# An Antibody Fv on a Bacterial Signal Peptidase: Notes on the Interface

## The target surface

The target was an S26 family signal peptidase from Gammaproteobacteria; the sequence shown may be one domain of it. Enzymes of this family cut signal peptides from exported proteins. The site posed a mixed chemical problem: greasy strands, which reward nonpolar side chains, were interrupted by arginines, whose positive charge is costly to bury without a partner. A binder had to serve both.

The binder was an antibody Fv, with a heavy chain (HC) and a light chain (LC). Every structure and effect described here was computed, not measured, so each is a likely but unverified prediction.

Target sequence: MPLRLFRVTGHSMCPYLNDGDYVVTRRCTADALREGDVIAVAHQRLGPIIKRIAAIQAGHTLQLAGDNSAASTASECIGAVPGASVLGRVVWRIRR

Starting binder, HC then LC: VH: DVQLQESGPGLVKPSQSLSLTCSVTGYPITGISTDSWIRQFPGNKLEWMGYIFLYGKTYFNPSLKSRFSITRDTSKNQFFLKLNSVTTEDTATYYCTRSDFMAHLMAFWGQGTSVTVSS VL: DIQLTQTTSSLSASLGDRVTISCRASQDVGIDLNWYQQKPDGTVKLLIYYIFFLQSGVPSRFTASGSGRDYSLAISNLEQEDIATYFCQQDFDEVTTFGGGTKLEIK

Structure prediction before any mutation:
């Protein structure tokens, strides 16, 4: 699927994304990901989540963070995620 | 408690058009959903026909070429299938589906409606 | 199109058994492999998405795994309600495809 639609829940990406917003993601390869991209990822423990790429490590391993540190799971608790678990990069926001 | 229900004729003659309606309850069609049609042929093979995305953008299985279209009416919480120039090979059970907001394309399914194409 | 092959078309087991249903893809489909249950009355529901996540309302005796081209669905402590046909499905590329299905029967 080239484009996917997610509903944002919670406040971890505020003010970039607010609870109840929607995002459209585009499928992309791990090679195309950059620090600062906002992605949807199938996290093995947390399920599908939306976070910003804080750093890219060897082998396309991603460190993720929310934009709202007061409302976000700490990056240590999220852990590194493989690039293969990325569902897509956010390319459009639907603000509500 | 999203529920989908297919409706339409159970019998269509060759060369005519097949029209089906999917009625959605429990969660309104807002133009922000992704809605799909799937069919199951005799012998159990499932075929994805296509989906309608944001703002009416449609994507379809190339196997259907230009015969297939999906449309949506958000005021009625309905979306529609039209399949032109049908043959006996279009005999199938037709399902409508809706994505959830975890981007799973076919999270919710209708009960299916049987369509026979015969003279 | 990506072909999904479920080599076993029919499987017979006893109540309380554990069964495993296999699905092989013609190419690596990443995380984009799902499982559906179709009851004898034709009702279809999503069981598993993104390889191993359980859809809401699915009993924990359903599990799934896989990577690369090989994927499996397991049902533990088999119950009468598990009589169904099980389909794998991929949505990795532009054309979504399904496996041929595996019909599960109880002896």
């Amino acid at each position: 699927m080239p484009l996917r639609l997610f509903r944002v829940t919670g406040h971890s990406m505020c003010p970039y994304l607010n609870d109840g917003d929607y995002v459209v993601t585009r499928r992309c390869t791990a090679d195309a990901l950059r620090e600062g991209d906002v992605i949807a990822v199938a996290h093995q423990r947390l399920g599908p989540i939306i976070k910003r790429i804080a750093a890219i490590q060897a082998g396309h391993t991603l460190q993720l963070a929310g934009d709202n540190s007061a409302a976000s799971t700490a990056s240590e608790c999220i852990g590194a995620v493989p690039g293969a678990s990325v569902l897509g990069r956010v390319v459009w926001r639907i603000r509500r | 408690d999203v529920q989908l229900q297919e409706s339409g004729p159970g019998l269509v003659k060759p060369s005519q058009s097949l029209s089906l309606t999917c009625s959605v309850t429990g969660y309104p069609i807002t133009g922000i959903s992704t809605d799909s049609w799937i069919r199951q042929f005799p012998g159990n093979k499932l075929e994805w026909m296509g989906y309608i995305f944001l703002y009416g953008k449609t994507y379809f299985n190339p196997s259907l070429k230009s015969r297939f279209s999906i449309t949506r009416d958000t005021s009625k919480n309905q979306f529609f299938l039209k399949l032109n120039s049908v043959t006996t090979e279009d005999t199938a059970t037709y399902y409508c589906t809706r994505s959830d907001f975890m981007a799973h394309l076919m999270a919710f399914w209708g009960q299916g409606t049987s369509v026979t194409v015969s003279s | 199109d990506i072909q999904l092959t479920q080599t076993t078309s029919s499987l017979s087991a006893s109540l309380g058994d554990r069964v495993t249903i296999s699905c092989r893809a013609s190419q690596d489909v990443g995380i984009d492999l799902n499982w559906y249950q179709q009851k004898p009355d034709g009702t279809v529901k999503l069981l598993i998405y993104y390889i191993f996540f359980l859809q809401s309302g699915v009993p924990s005796r359903f599990t799934a795994s896989g990577s690369g081209r090989d994927y499996s669905l397991a049902i533990s402590n088999l119950e009468q309600e598990d009589i169904a046909t099980y389909f794998c499905q991929q949505d990795f590329d532009e054309v979504t495809t399904f496996g041929g299905g595996t019909k599960l029967e109880i002896k």

Residues are numbered sequentially along each chain, not by an antibody scheme. The parent sequence is the best design at that point, beginning with the starting binder.

## The HC third loop, LC Phe92 and HC Thr34

The first variant combined HC p.Asp100Val with LC p.Phe92Ile. In the parent sequence, HC Asp100 only grazed target Leu5, while the backbone of LC Phe92 hydrogen-bonded to target Met1 and Arg27. The thing to know about this pair of substitutions is that it was predicted to weaken the interaction with the target. The parent sequence stayed. Neither new residue held a steady contact, and HC Phe101 lost its backbone pairing with target Arg7. The missing hydrogen bonds probably mattered, but the pair cannot show which substitution was responsible.

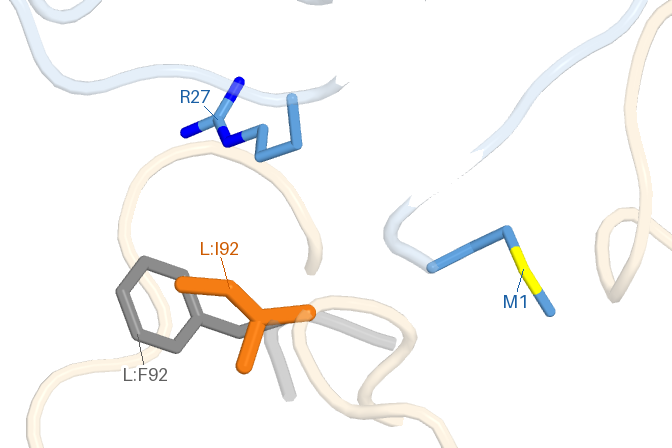
LC p.Phe92Ile beside target Met1 and Arg27, with the old side chain in gray, the new one in orange and the target's residues in blue. Throughout, dashed lines are the polar contacts of just the one model drawn; some don't hold up in repeat predictions, and the text doesn't count them.

The next variant carried HC p.Phe101Trp and HC p.Met102Gly. HC Phe101 paired with target Arg7 through the backbone and packed against Arg7 and Tyr22; HC Met102 lay against target Pro48. Following these substitutions, the binder was expected to bind the target less tightly, so the parent sequence was kept. Trp101 preserved all of Phe101's contacts, whereas Gly102 made only faint ones with target Leu5 and Phe6. Glycine has no side chain to bury, which may explain the loss, though the two changes were not separated.

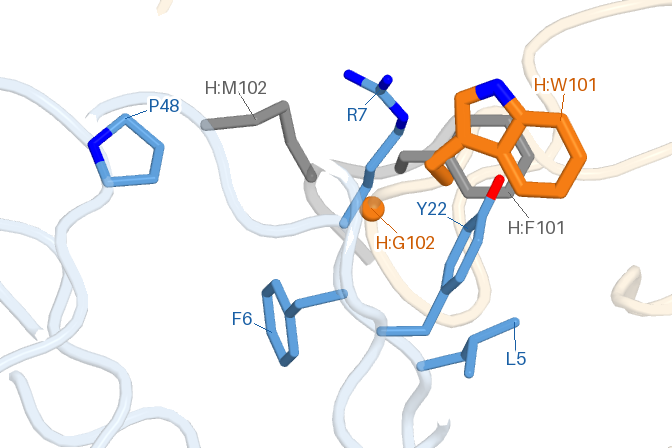
HC p.Phe101Trp and p.Met102Gly near target Leu5, Phe6, Arg7, Tyr22 and Pro48.

HC p.Thr34Met changed a first-loop residue that had no steady contact with the target. Carrying it, the binder was, in relation to the parent sequence, predicted to be about unchanged in binding, and the substitution was not adopted. Met34 did reach target Leu5, but HC Phe53 lost its packing on Arg4 and HC Leu105 its packing on Met1. The new nonpolar contact may simply have been offset by those losses.

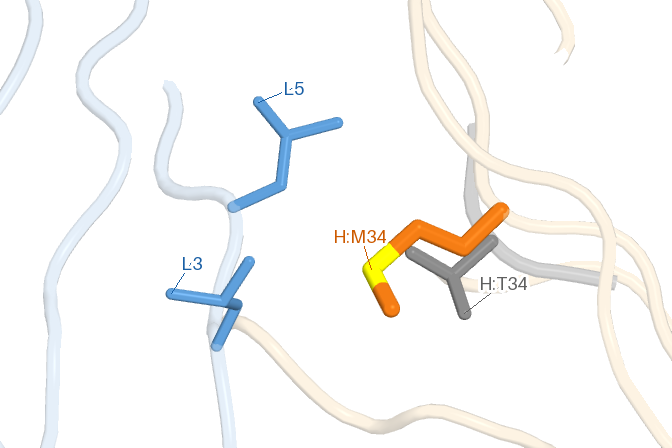
HC p.Thr34Met near target Leu3 and Leu5.

## The HC third loop and the LC first loop

HC p.Phe101Pro returned to the residue that paired with target Arg7 and packed on Arg7 and Tyr22, this time alone. Predicted scoring against the target placed it above the parent sequence, and it was carried forward. Pro101 kept the backbone pairing but lost the steady side-chain packing. HC Met102 moved from target Pro48 to Thr9, and HC Tyr55 let go of Trp92. With fewer contacts overall, the contact pattern does not explain the gain.

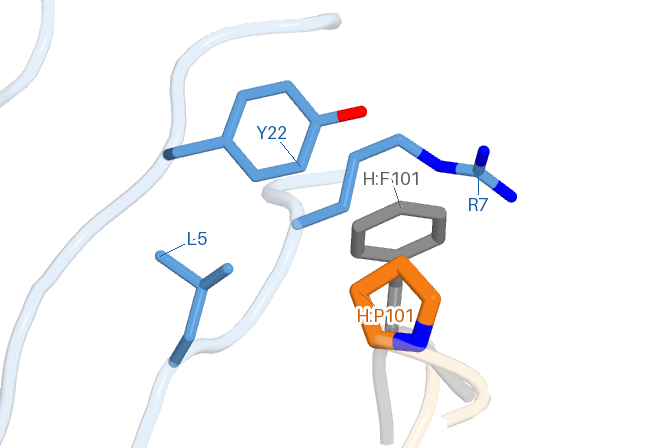
HC p.Phe101Pro near target Leu5, Arg7 and Tyr22.

Three substitutions came next: HC p.Ala103Ile, LC p.Ile31Met and LC p.Tyr49Thr. HC Ala103 barely met target Phe6 and Pro48, LC Ile31 packed on Ala42 and Ser85, and LC Tyr49, a framework residue, packed on Pro48. Mutant: all three together; predicted classification: affinity-enhancing. The trio became the parent sequence. Ile103 now packed on Pro48, Met31 kept its predecessor's contacts, and Thr49 made no steady one. A larger nonpolar side chain against Pro48 is a plausible contributor, but the credit cannot be divided.

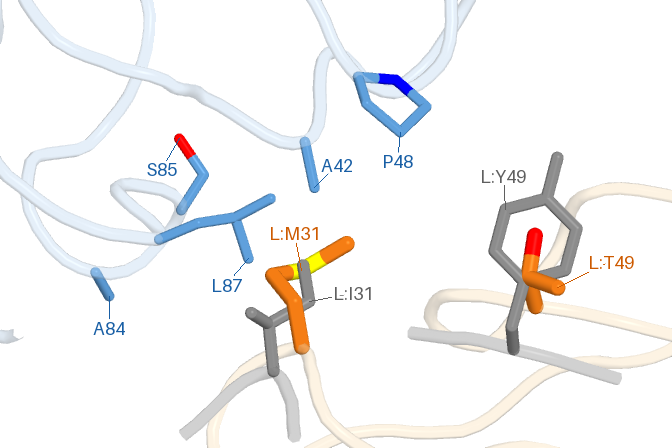
LC p.Ile31Met and p.Tyr49Thr near target Ala42, Pro48, Ala84, Ser85 and Leu87.

The following variant joined HC p.Pro101Glu, LC p.Asp32Glu and LC p.Phe92Tyr. HC Pro101 paired with target Arg7 and packed on Arg7 and Tyr22. LC Asp32 formed salt bridges with Arg4 and Arg27. LC Phe92 bonded through its backbone to Met1 and Arg27 and packed on Arg27. For binding to the target, the combination was predicted to be detrimental, and it was set aside. Glu101 kept the backbone pairing, and Glu32 kept both salt bridges. Tyr92, however, lost Met1, and the side chain of HC His104 lost its hydrogen bond to the backbone of target Leu5. Those lost bonds may account for the decline; no single substitution can be blamed.

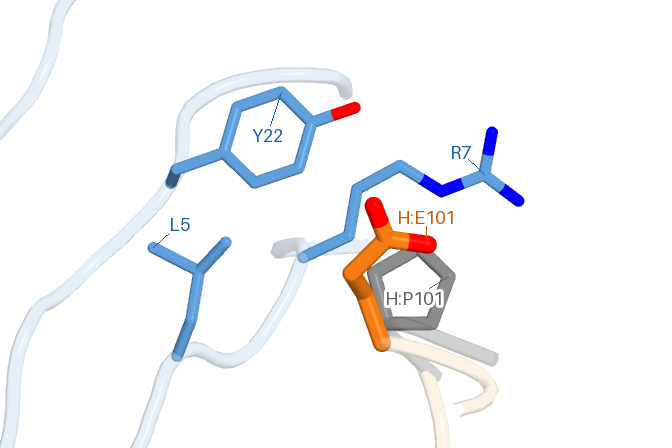
HC p.Pro101Glu near target Leu5, Arg7 and Tyr22.

## HC His104 and the second loops of both chains

HC p.Tyr59Glu and HC p.His104Ser were tried together. HC Tyr59 scarcely met target Leu3. HC His104 packed on Arg4, Leu5 and Phe6, and its side chain hydrogen-bonded to the backbone of Leu5. The thing to know about this pair is that it was predicted to strengthen the interaction with the target, and it was carried forward. Ser104 kept the hydrogen bond and the packing on Arg4 and Phe6, while Glu59 touched nothing steadily. LC Tyr50 gained a hydrogen bond to Arg4, and HC Trp48 gained packing on Met1. Serine, small and polar, seems to suit position 104, though the pair leaves its share uncertain.

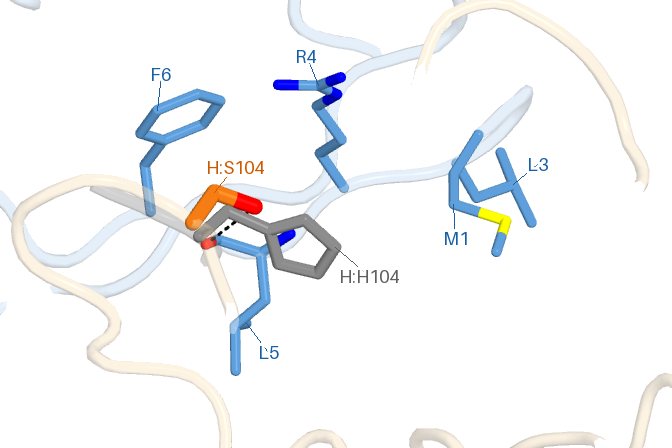
HC p.His104Ser near target Met1, Leu3, Arg4, Leu5 and Phe6.

The next variant carried HC p.Leu105Tyr and LC p.Tyr50Trp. HC Leu105 had no steady contact, whereas LC Tyr50 hydrogen-bonded to target Arg4 and packed on Ala42, Pro48 and Leu87. Following these substitutions, the binder was predicted to bind the target far less tightly, and the parent sequence stayed. Tyr105 packed on Arg4. Trp50 held Pro48 and Leu87 and added Phe6, but lost Ala42 and the hydrogen bond. Tryptophan lacks tyrosine's hydroxyl, so the lost polar contact with Arg4 is a reasonable suspect, not an isolated cause.

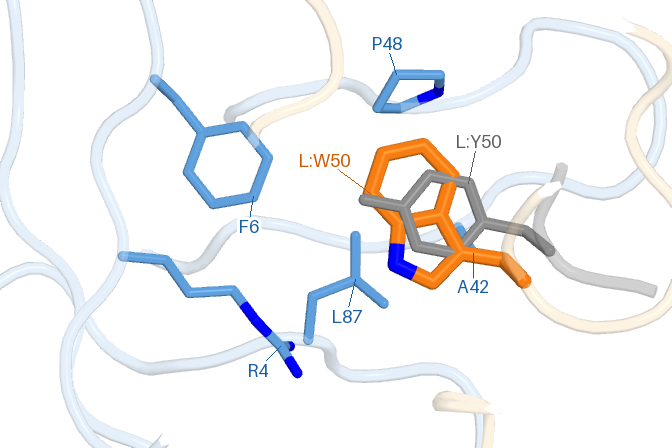
LC p.Tyr50Trp near target Arg4, Phe6, Ala42, Pro48 and Leu87.

HC p.Leu54Val, HC p.Pro101Glu and LC p.Phe53Thr were then combined. HC Leu54 packed on target Leu5 and Ile94, HC Pro101 paired with Arg7 and packed on Arg7 and Tyr22, and LC Phe53 packed on Gly47. Carrying all three, the binder was, in relation to the parent sequence, predicted to be severely impaired in binding, and none was kept. Glu101 reproduced proline's contacts, but Val54 and Thr53 were left with faint ones, and HC Ile103 came away from Pro48. Shrinking two nonpolar side chains probably cost buried surface, though the three effects remain entangled.

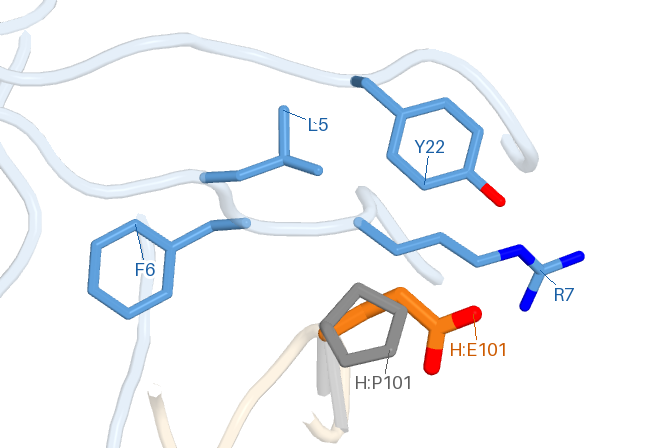
HC p.Pro101Glu near target Leu5, Phe6, Arg7 and Tyr22.

## Around target Pro48 and Gly47

HC p.Ile103Met tested a single nonpolar exchange at a residue packed on target Pro48. Predicted scoring against the target placed it below the parent sequence, so Ile103 remained. Met103 still packed on Pro48, and no other contact changed. The contacts therefore do not explain the loss, but here it belongs to one substitution.

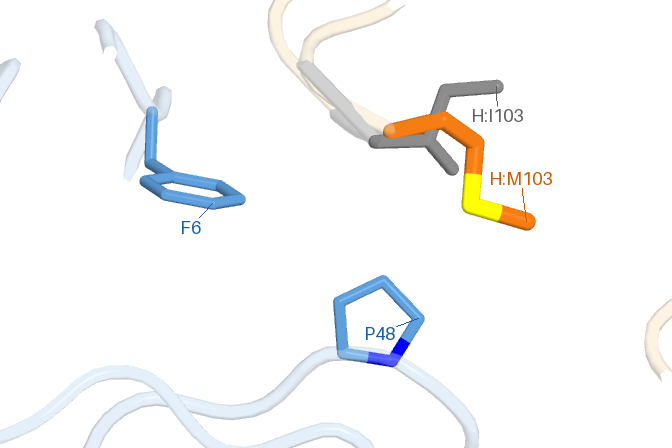
HC p.Ile103Met near target Phe6 and Pro48.

LC p.Phe53Leu, also made alone, altered the residue packed on target Gly47. Mutant: p.Phe53Leu; predicted classification: affinity-neutral, or nearly so. The parent sequence was retained. Leu53 touched His43, Gln44 and Gly47 only lightly. Both side chains are nonpolar, which may be enough at this edge of the interface.

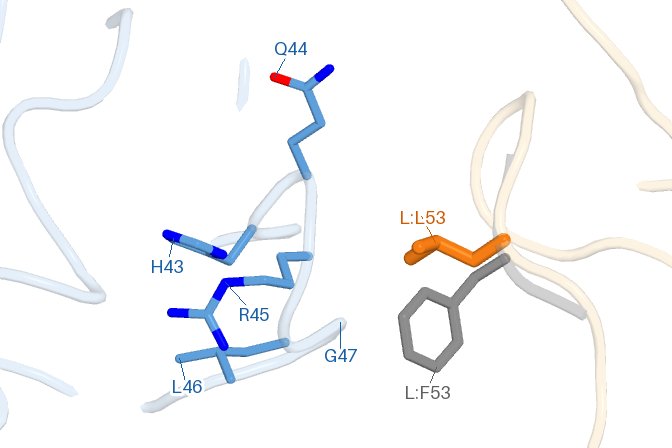
LC p.Phe53Leu near target His43, Gln44, Arg45, Leu46 and Gly47.

The same LC p.Phe53Leu then appeared with HC p.Leu105Trp and LC p.Thr96Asp. LC Phe53 packed on target Gly47 and LC Thr96 on Met1, while HC Leu105 had no steady contact. For binding to the target, the trio was predicted to be detrimental, and it was not adopted. Leu53 now packed on Ala42, Gly47 and Pro48; Trp105 only brushed Arg4, and Asp96 lost Met1. Since p.Phe53Leu alone had been about neutral, suspicion falls on the other two. A charged aspartate is a poor match for methionine's nonpolar side chain.

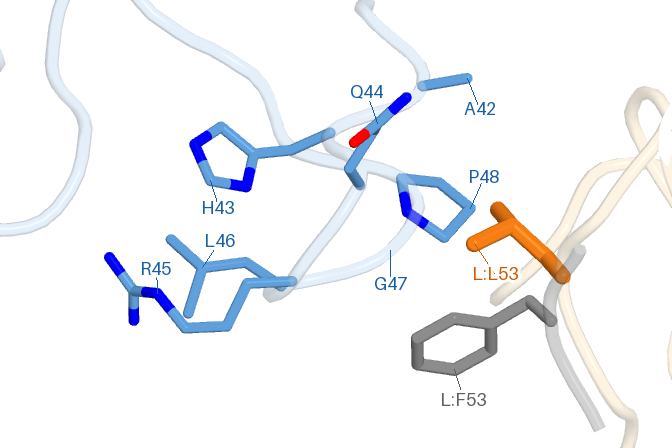
LC p.Phe53Leu near target Ala42, His43, Gln44, Arg45, Leu46, Gly47 and Pro48.

## The arginines and Met1

LC p.Asp32Gly, LC p.Tyr50Ala and LC p.Asp91Ile were made together. Asp32 formed salt bridges with target Arg4 and Arg27. Tyr50 hydrogen-bonded to Arg4 and packed on Ala42, Pro48 and Leu87. Asp91 formed a salt bridge with Arg4, and its backbone bonded to Met1 and Arg4. The thing to know about this trio is that it was predicted to weaken the interaction with the target greatly; the parent sequence stayed. The model could not place this variant reliably, so no new contacts can be described. Removing two negative charges that faced arginines, along with a tyrosine, is a likely reason, but the shares are unknown.

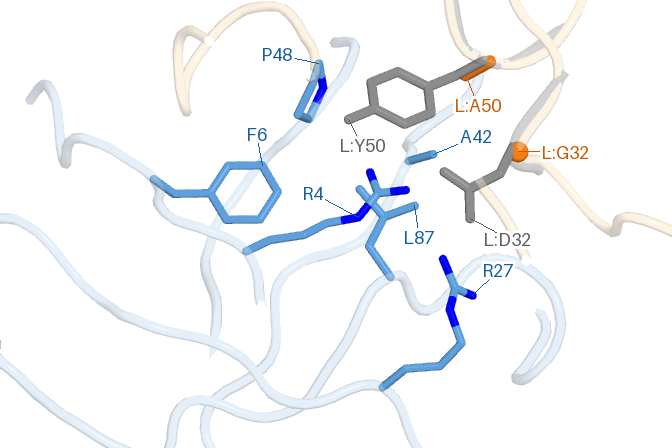
LC p.Tyr50Ala and p.Asp32Gly, laid onto the earlier design's pose, near target Arg4, Phe6, Arg27, Ala42, Pro48 and Leu87.

HC p.Tyr51His was paired with LC p.Asp91Ser. HC Tyr51 packed on target Met1, and LC Asp91 had the Met1 and Arg4 contacts just described. Following both substitutions, the binder was expected to bind the target about as tightly as the parent sequence, which was left unchanged. His51 still packed on Met1. Ser91 kept the backbone pairing with Met1 but lost Arg4, including the salt bridge, and LC Phe92 gained a backbone pairing with Met1. That extra pairing may have compensated in part, though the contacts do not settle it.

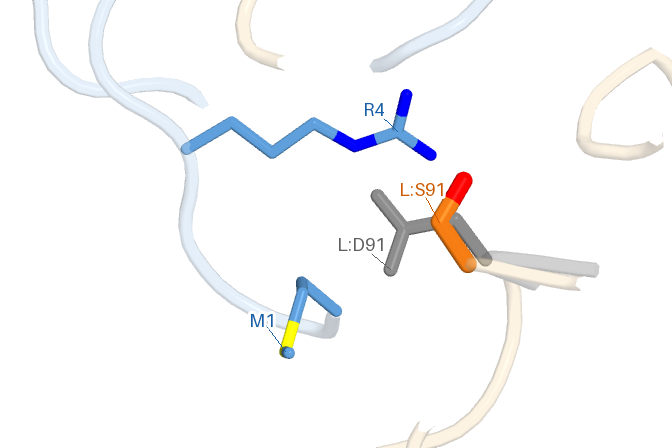
LC p.Asp91Ser near target Met1 and Arg4.

HC p.Ser104Leu was joined to LC p.Phe92Tyr. HC Ser104 packed on target Arg4 and Phe6, with its side chain hydrogen-bonded to the backbone of Leu5; LC Phe92 bonded through its backbone to Arg27 and packed there. Carrying both, the binder was, in relation to the parent sequence, predicted to be much impaired in binding, and neither was kept. Tyr92 retained both Arg27 contacts, but Leu104 had no steady contact. Leucine's side chain cannot hydrogen-bond, so Leu104 is the likelier cause, although it was not tested alone.

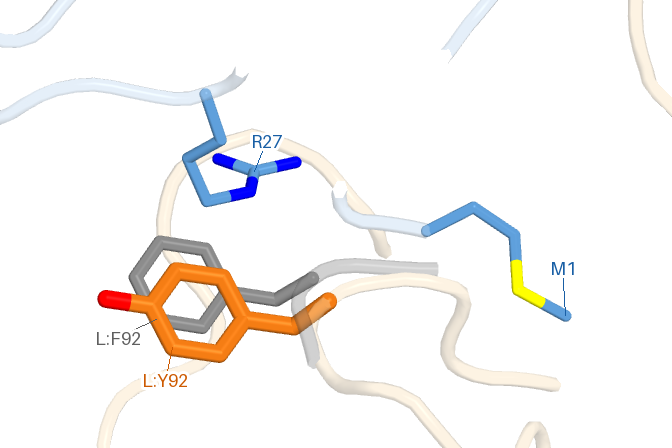
LC p.Phe92Tyr near target Met1 and Arg27.

## The complete design

The overall best was the parent sequence that emerged from the HC p.Tyr59Glu and p.His104Ser variant. It also carried HC p.Phe101Pro and p.Ala103Ile, and LC p.Ile31Met and p.Tyr49Thr. It was predicted to bind far better than the starting binder.

Final binder, HC then LC: VH: DVQLQESGPGLVKPSQSLSLTCSVTGYPITGISTDSWIRQFPGNKLEWMGYIFLYGKTEFNPSLKSRFSITRDTSKNQFFLKLNSVTTEDTATYYCTRSDPMISLMAFWGQGTSVTVSS VL: DIQLTQTTSSLSASLGDRVTISCRASQDVGMDLNWYQQKPDGTVKLLITYIFFLQSGVPSRFTASGSGRDYSLAISNLEQEDIATYFCQQDFDEVTTFGGGTKLEIK

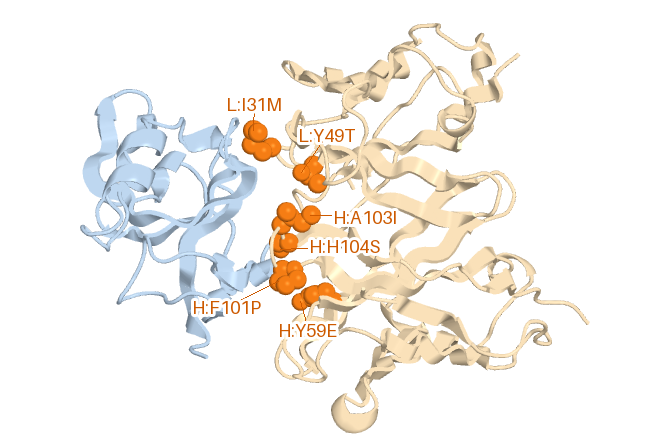
The whole final complex, with the target in pale blue, the binder in pale orange and the side chains that differ from the start as orange spheres.

## What this target wants from a binder

The predictions favor an HC third loop that pairs with target Arg7 through its backbone. At HC 101, proline did better than phenylalanine in a direct test; glutamate appeared only in weaker combinations. At HC 103, they favor isoleucine against Pro48, with methionine worse on its own. At HC 104, they favor a small polar side chain that can bond to the backbone of Leu5, and they caution against leucine.

On the LC, the model favors acidic residues facing Arg4 and Arg27, especially at position 32. Serine at 91 was tolerated alongside HC His51, so that charge may be less critical. Tyrosine at LC 50 offers both packing and a polar contact with Arg4; tryptophan and alanine there appeared only in much weaker combinations. LC 53 accepts phenylalanine or leucine, while threonine is doubtful. Phenylalanine at LC 92 is the safer choice, since isoleucine and tyrosine came only with losses.

HC Phe53 and Leu54 supply nonpolar packing on the strands. Phe53 was never varied, and valine at 54 was seen only in a much weaker trio. The broad advice is to match grease with well-fitted grease, give the arginines acidic or polar partners, and avoid trading a hydrogen-bonding side chain for a merely bulky one.